# Reading an antibody interface on 4-carboxymuconolactone decarboxylase

A proline in a loop of 4-carboxymuconolactone decarboxylase marked this site, at the head of a hydrophobic stretch flanked by charged helices. The binder was an antibody Fv. All structures and effects on binding here were computed, not measured.

Target sequence: MQDEQSRQRAADSAGRLLGQPLVLPLGPGEPPSGQDFRDLAMVHTFGDSWTRTALDDRSRALVSVAIAAALGTHEPLRGQLRIALNVGVTKDQIVDLFIHLEAYAGAARAFDTYQVAVAVFGEHE

Starting binder: VH: QVQLVQSGAEVKKPGSSVKVSCKASGYTDDNYAISWVRQAPGQGLEYLGIISMYYRSANYNEKFKGRVTITADKSTSTAYMELSSLRSEDTAVYYCARDPAKEWFGVYNMDVWGQGTMVTVSS VL: DVVMTQSPLSLPVTLGQPASISCRSSQSLRYRDGKSLLYWFQQRPGQSPRRLIYEASNRASGVPDRFSGSGSGTDFTLKISRVEAEDVGVYYCMQNKKKPYTFGQGTKLEIK

Folding the sequences together gives this model.
């Protein structure tokens, strides 16, 4: 069970990385226990992983982008790309990441997910 | 049915602090954000910051760093904005506004506004 | 900070005539799915602001259809097809794409 201080610390971490406070609204027809999923995922991701220091924020962001891109998960990828740019990863470094991804995960996956990066680059002009 | 009700007008001396409350009603859960905006007499609107009510995590306009603190009490559905080291330039109506986040990691807009709280800073 | 510039700052209008207010941002407000993160608010005398238009062109609930928003990227327009006495007030555009959220200077609409 996640205590309230752990949730708040995770949300503060997420807020720093995203540049805005974290709000995860329940959807229509979602049971109240859907909040337990949000809290667990957030504490593990933003509280436990993103607060570690052996990888700095920029390195961790590149790892997160690569994972989301390789899995083909577009909405998470979009979020990780925004975090990456916010913590100082450059657009050129993201392009290099996708070139590297293509070499290991194949052109079809890399091309599909690169379109998400192009869209996020447009948001950051 | 959704309403934001703010605390009453305040008169303060320079150098003091003010804390304005904003109570939300008509919500079914705490997953929303409250923004704070001010308006000096005869002037436009200025953003101060925003807080997640459920997580009580705030984000601020850098212009006000060190002077603004935004907090929340989930048990009463009330957000607070405290502004310290008051100056005459801080004389303004202070509004809270809420944003119904419709999706995860969405952007916030201000669809419901409180009635405003006049804060007057004078010696 | 994203600078929001409104024109005109004062807008006297005869009852029943159209009105048009321009808003320009210093940076593109285009976001995902072709949306532009531009909002219009109305502040009647002595009242709190009220949201009229969200995401450049969508009318908020309860807003009369004589109000419409258009534009994308950096250039946006609020139009009132036939001004009524209750439309008196100050109109603000706002962007929420980049922090801090910023507002235009306001356009004061008056009945001539």

Binder residues are marked HC (heavy chain) or LC (light chain), and unmarked residues are the target's. Numbering is sequential along each chain, not an antibody scheme.

## Step 1. HC asparagine 31 to lysine

In CDR-H1, HC Asn31 lay against Leu24 and Pro25 and hydrogen-bonded to Gln35. With lysine there, the design was predicted to bind no differently. The lysine only rested against Gln35, suggesting that the asparagine's hydrogen bond was dispensable.

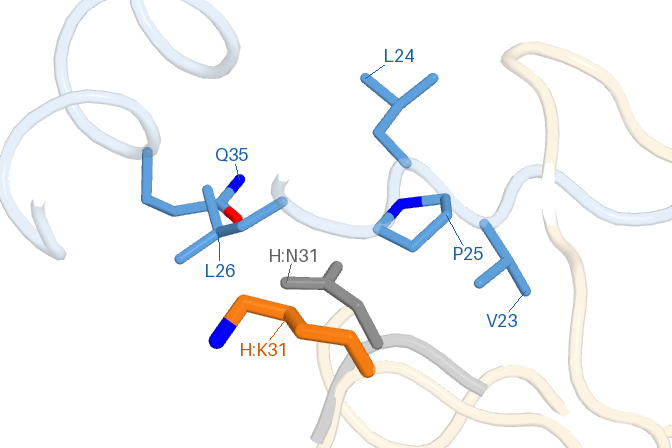
HC asparagine 31 (gray) to lysine (orange), with target residues including Leu24, Pro25 and Gln35 in blue. Only one of the repeated predictions is pictured each time, with dashes for its possible hydrogen bonds; the text counts only contacts that most of the models share.

## Step 2. LC tyrosine 31 to threonine

LC Tyr31, in CDR-L1, hydrogen-bonded to Arg82 and leaned on both it and Glu123. Taken on its own, the change appeared to disfavor modelled binding. Threonine lost Arg82 and only grazed Glu123, probably because it lacked the ring's reach.

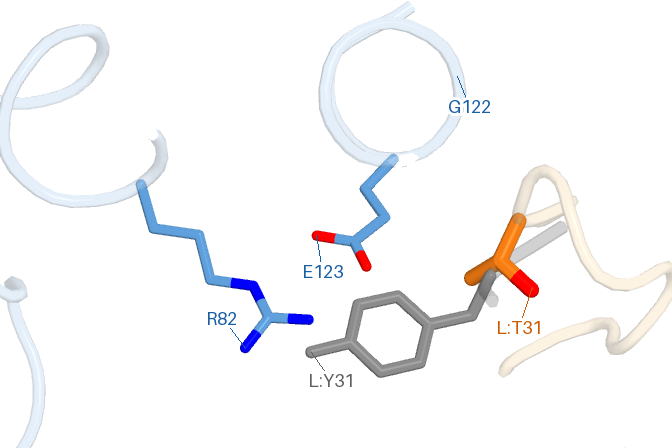
LC tyrosine 31 to threonine, with Arg82, Gly122 and Glu123.

## Step 3. HC alanine 33 to phenylalanine and LC arginine 32 to tyrosine

HC Ala33 just brushed Val23, while LC Arg32 formed a salt bridge with Glu75 close to the like-charged Arg78 and Arg82. The double variant kept its predicted affinity. HC Phe33 met Pro21 and Val23, and LC Tyr32 spread over Arg78, Arg82, Ala119 and Glu123. New packing may have offset the lost salt bridge, but neither change was kept.

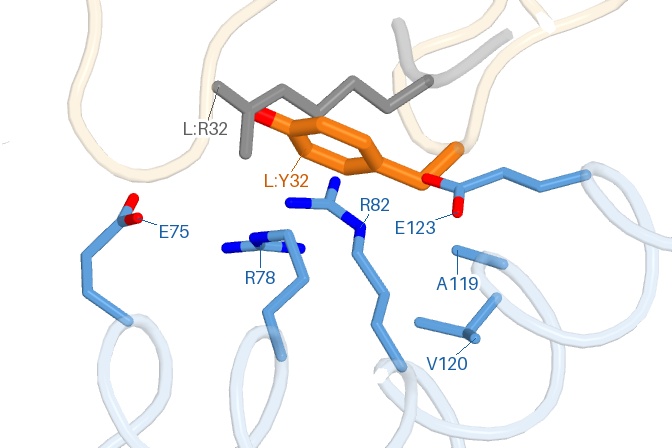
LC arginine 32 to tyrosine, with Glu75, Arg78, Arg82 and Glu123.

## Step 4. HC phenylalanine 105 to methionine and LC tyrosine 31 to lysine

HC Phe105, in CDR-H3, nestled among Leu18, Leu22 and Leu24, and LC Tyr31 held Arg82. This variant was a worse predicted binder than the running best. Its pose was too uncertain to read contacts from. Losing the tyrosine had already hurt, and lysine might repel Arg82, so the methionine's share remained unknown.

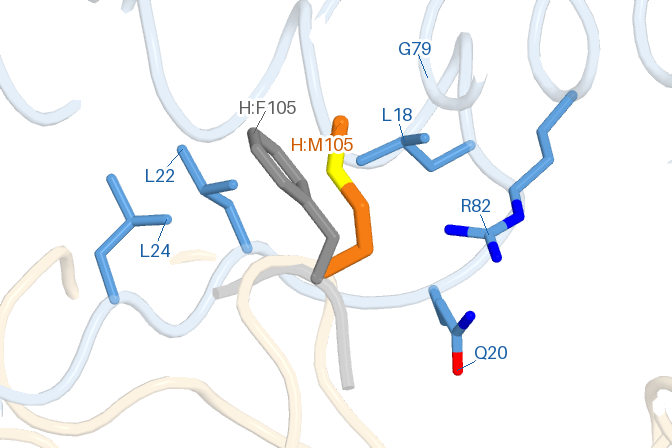
HC phenylalanine 105 to methionine, with Leu18, Leu22 and Leu24.

## Step 5. HC tyrosine 108 to phenylalanine

HC Tyr108, in CDR-H3, covered Gln20, Pro21 and Val23 and hydrogen-bonded to the backbone of the latter two. Removing its hydroxyl was predicted to leave binding unchanged. Phenylalanine kept the packing without those bonds, so the nonpolar surface was probably what counted.

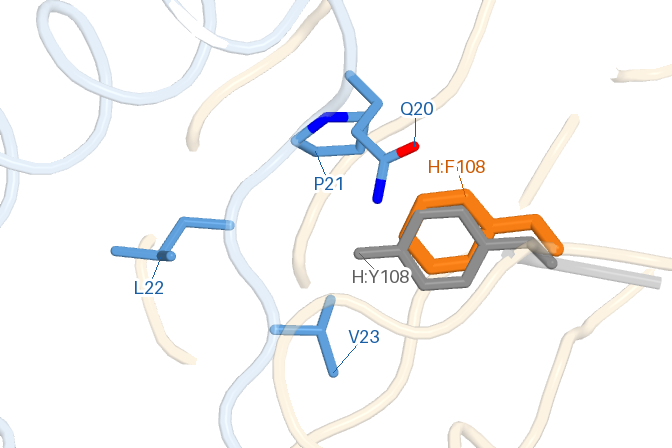
HC tyrosine 108 to phenylalanine, with Gln20 through Val23.

## Step 6. HC tryptophan 104 to glycine

HC Trp104 reached from CDR-H3 to Leu24, Pro25, Phe37 and Arg38, and hydrogen-bonded to the Pro25 backbone. Glycine made no appreciable difference to computed binding. It merely skimmed Leu22 through Leu24, and the contacts did not explain why so large a loss was tolerated. The tryptophan stayed.

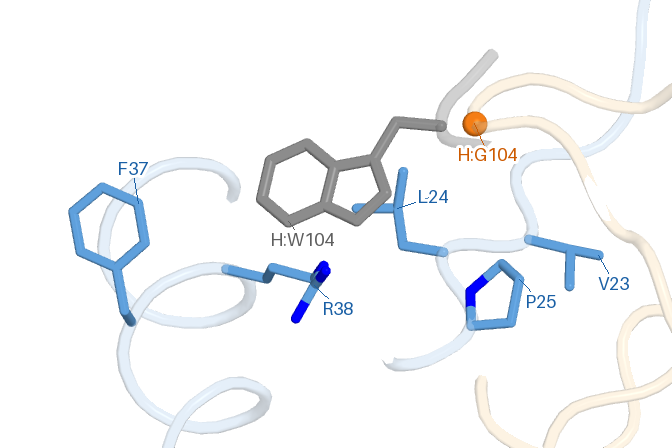
HC tryptophan 104 to glycine, with Leu24, Pro25, Phe37 and Arg38.

## Step 7. HC serine 57 to asparagine

In CDR-H2, HC Ser57 hydrogen-bonded to Asp12 and the Ala11 backbone. By itself, the change appeared neutral for modelled binding. Asparagine held on to Ala11 and exchanged the Asp12 bond for contact with Pro21, perhaps an even trade.

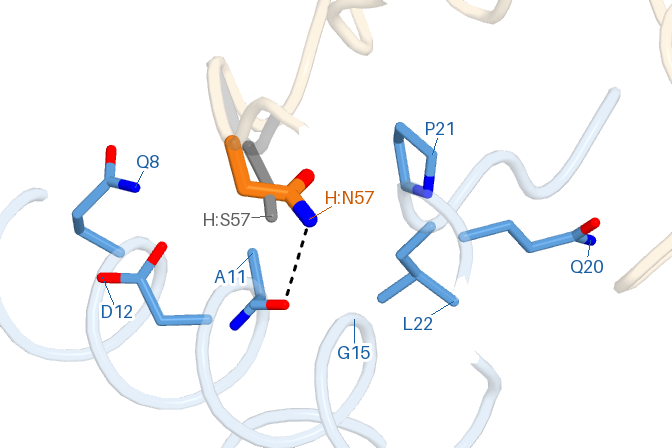
HC serine 57 to asparagine, with Ala11, Asp12 and Pro21.

## Step 8. HC lysine 102 to glutamate

HC Lys102, in CDR-H3, scarcely reached Pro25. The glutamate variant retained its predicted affinity. The new side chain was equally peripheral, which probably explained why reversing the charge mattered little.

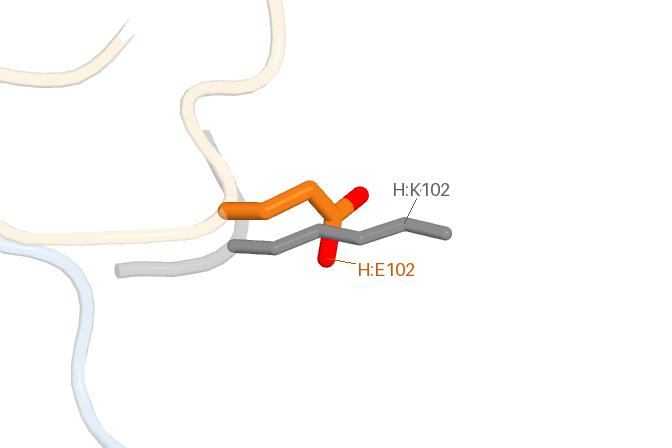
HC lysine 102 to glutamate, with no target residue near enough to draw.

## Step 9. LC lysine 99 to threonine

LC Lys99, in CDR-L3, rested against Gln20. The threonine variant was a better predicted binder than the running best, until then the starting design, and replaced it. Threonine hydrogen-bonded to the Gly19 backbone, while LC Asn96 and LC Tyr101 picked up Gln20 and HC Gly106 lost its bond there. A shorter polar side chain may have let CDR-L3 settle closer.

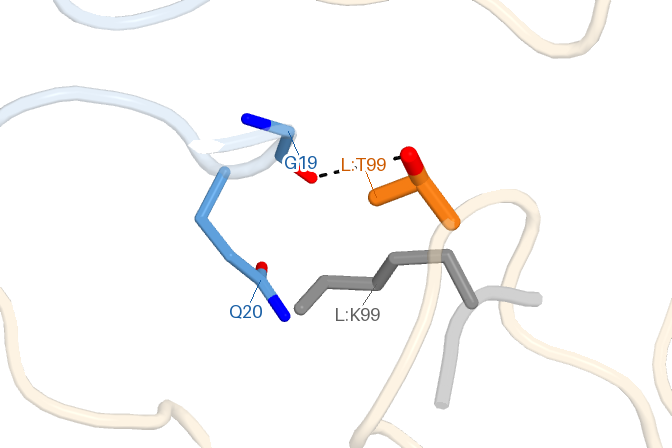
LC lysine 99 to threonine, with Gly19 and Gln20.

## Step 10. LC arginine 30 to valine and LC arginine 32 to tyrosine

LC Arg30 formed a salt bridge with Glu125, as LC Arg32 did with Glu75. Together, the changes were predicted to weaken binding. Both bridges vanished, with valine hardly reaching the target and tyrosine lying against Arg78, Arg82 and Glu123. Since that tyrosine was tolerated in step 3, losing LC Arg30 was a plausible cause, though never tested alone.

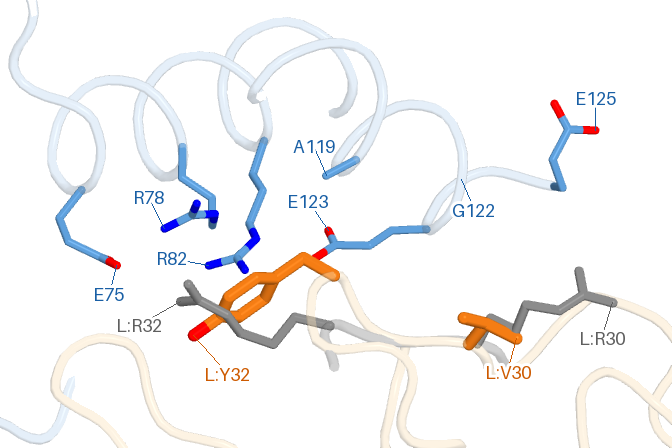
LC arginine 30 to valine and LC arginine 32 to tyrosine, with Glu75, Arg78, Glu123 and Glu125.

## Step 11. HC arginine 56 to threonine

HC Arg56, in CDR-H2, made a salt bridge with Glu4, and its backbone hydrogen-bonded to Gln8. With threonine, the design was expected to bind much as before. The backbone bond survived, and a side-chain bond to Gln8 replaced the bridge, which was apparently not essential.

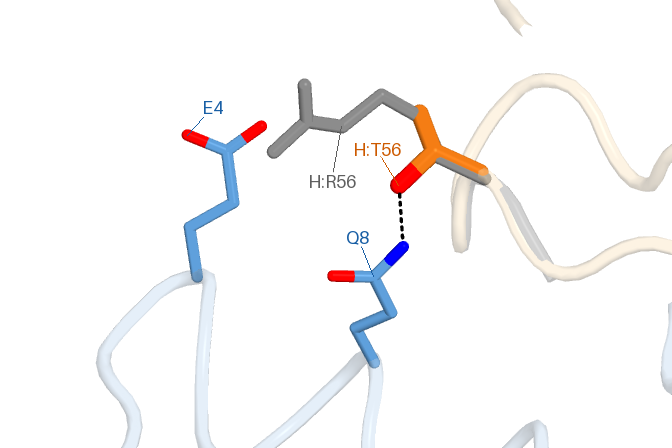
HC arginine 56 to threonine, with Glu4 and Gln8.

## Step 12. HC tyrosine 108 to phenylalanine and LC alanine 60 to serine

HC Tyr108 now covered Pro21 and Val23 and bonded to the Pro21 backbone, while LC Ala60, in CDR-L2, had no consistent contact. The pair appeared neutral for computed binding. Phenylalanine preserved the packing and serine found no partner, again suggesting that the tyrosine hydroxyl was optional.

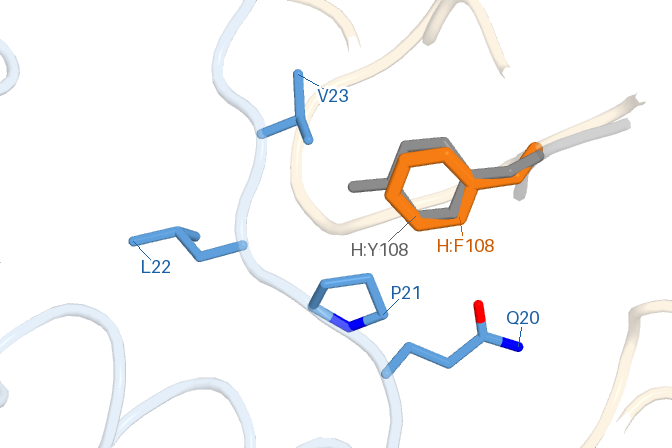
HC tyrosine 108 to phenylalanine, with Pro21, Val23 and their neighbors.

## Step 13. HC serine 52 to tryptophan

HC Ser52, in CDR-H2, hydrogen-bonded to the Leu22 backbone. The tryptophan variant lost predicted affinity. The ring reached Val23, but the bond was gone, HC Tyr55 left Leu22, and HC Phe105 lost contact with Phe46. The bulk probably disturbed a close fit around the target loop.

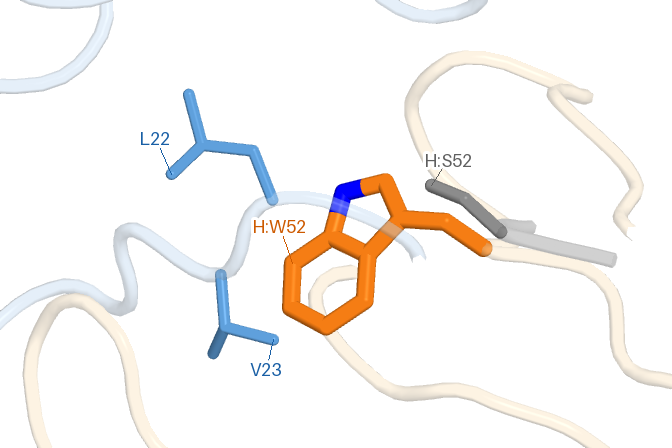
HC serine 52 to tryptophan, with Leu22 and Val23.

## Step 14. HC arginine 56 to aspartate

HC Arg56 still paired with Glu4 and bonded through its backbone to Gln8. The aspartate variant was modelled as a better binder than the running best and was carried forward. Aspartate kept only the backbone bond, while HC Trp104 regained Pro25. Because threonine had been neutral, removing arginine seemed insufficient. Negative charge may have suited a region where HC Lys74 approached Arg7, but no direct contact established this.

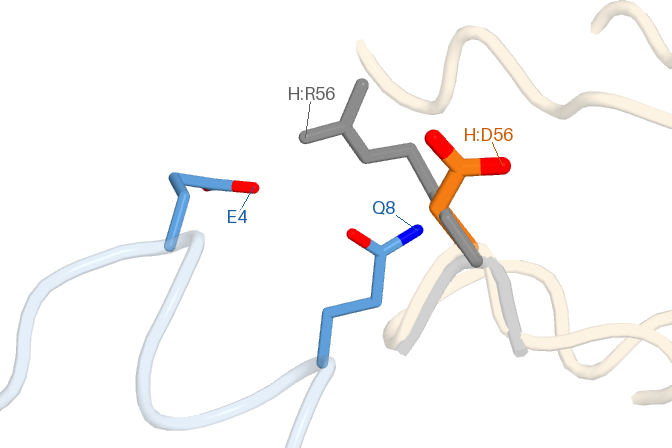
HC arginine 56 to aspartate, with Glu4 and Gln8.

## Step 15. HC valine 107 to proline and HC tyrosine 108 to leucine

HC Val107 lightly touched Gln20, and HC Tyr108 covered Pro21 and Val23, bonding to their backbone. The pair was predicted to strengthen binding and joined the running best. Leucine kept the packing, proline stayed marginal, and the HC Gly106 backbone regained its Gln20 bond as CDR-L3 lost backbone bonds there. Proline may have stiffened CDR-H3, or leucine may have fitted better; neither was isolated.

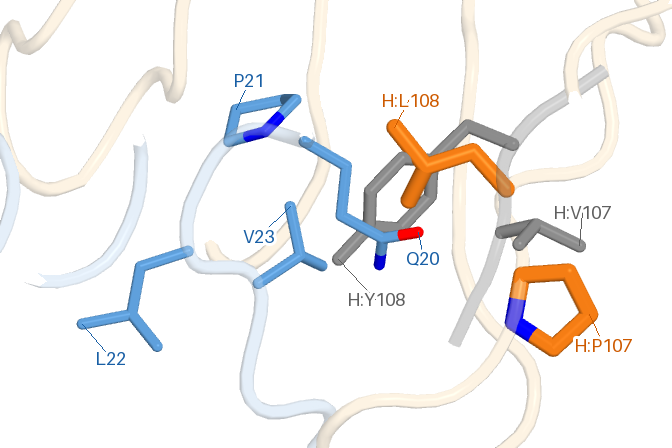
HC valine 107 to proline and HC tyrosine 108 to leucine, with Gln20 through Val23.

## Step 16. HC asparagine 31 to tyrosine and HC glutamate 103 to aspartate

HC Asn31 touched Leu24 and hydrogen-bonded to Gln35, while HC Glu103 grazed Val23 and Pro25. These changes made predicted binding far worse. Tyrosine lay against Leu26 and Gln35, HC Asp29 lost Leu26, and HC Asp103 remained peripheral. Lysine had shed the Gln35 bond harmlessly in step 1, so crowding by the ring or an altered CDR-H3 seemed likelier, though the contacts did not explain so large a drop.

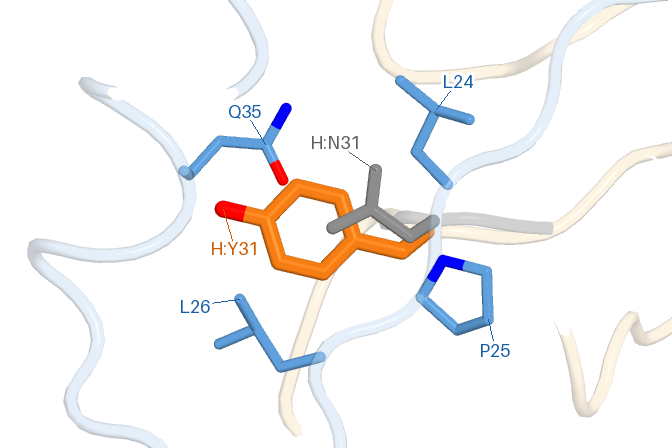
HC asparagine 31 to tyrosine, with Leu24, Pro25, Leu26 and Gln35.

## The final design

The best design came from step 15 and combined LC lysine 99 to threonine, HC arginine 56 to aspartate, HC valine 107 to proline and HC tyrosine 108 to leucine. It was predicted to bind far better than the start, with a confidently modelled interface.

Final binder: VH: QVQLVQSGAEVKKPGSSVKVSCKASGYTDDNYAISWVRQAPGQGLEYLGIISMYYDSANYNEKFKGRVTITADKSTSTAYMELSSLRSEDTAVYYCARDPAKEWFGPLNMDVWGQGTMVTVSS VL: DVVMTQSPLSLPVTLGQPASISCRSSQSLRYRDGKSLLYWFQQRPGQSPRRLIYEASNRASGVPDRFSGSGSGTDFTLKISRVEAEDVGVYYCMQNKKTPYTFGQGTKLEIK

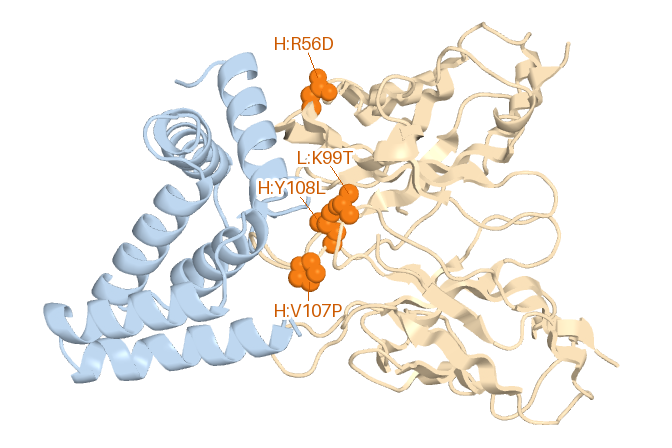
The whole final complex, with the target pale blue, the binder pale orange and side chains that differ from the start as orange spheres.

## What this target wanted

The predictions favored nonpolar cover for the stretch from Leu18 to Pro25. HC Leu108, introduced with HC Pro107, lay over Pro21 and Val23 and needed no hydroxyl. HC Phe105 sat among the leucines, although it was never changed alone, while HC Trp104 appeared replaceable despite its broad contact.

Around that core, they favored short polar side chains: serine at HC 52, aspartate at HC 56 and threonine at LC 99, although the threonine's Gly19 bond was absent from the final model. On the flanks, they favored tyrosine at LC 31 against Arg82. HC Tyr54 and HC Tyr55 bonded to Asp39 but went untested.

The predictions argued against bulk at HC 52, shortening LC Tyr31, removing LC Arg30 and LC Arg32 together, and above all pairing tyrosine at HC 31 with aspartate at HC 103.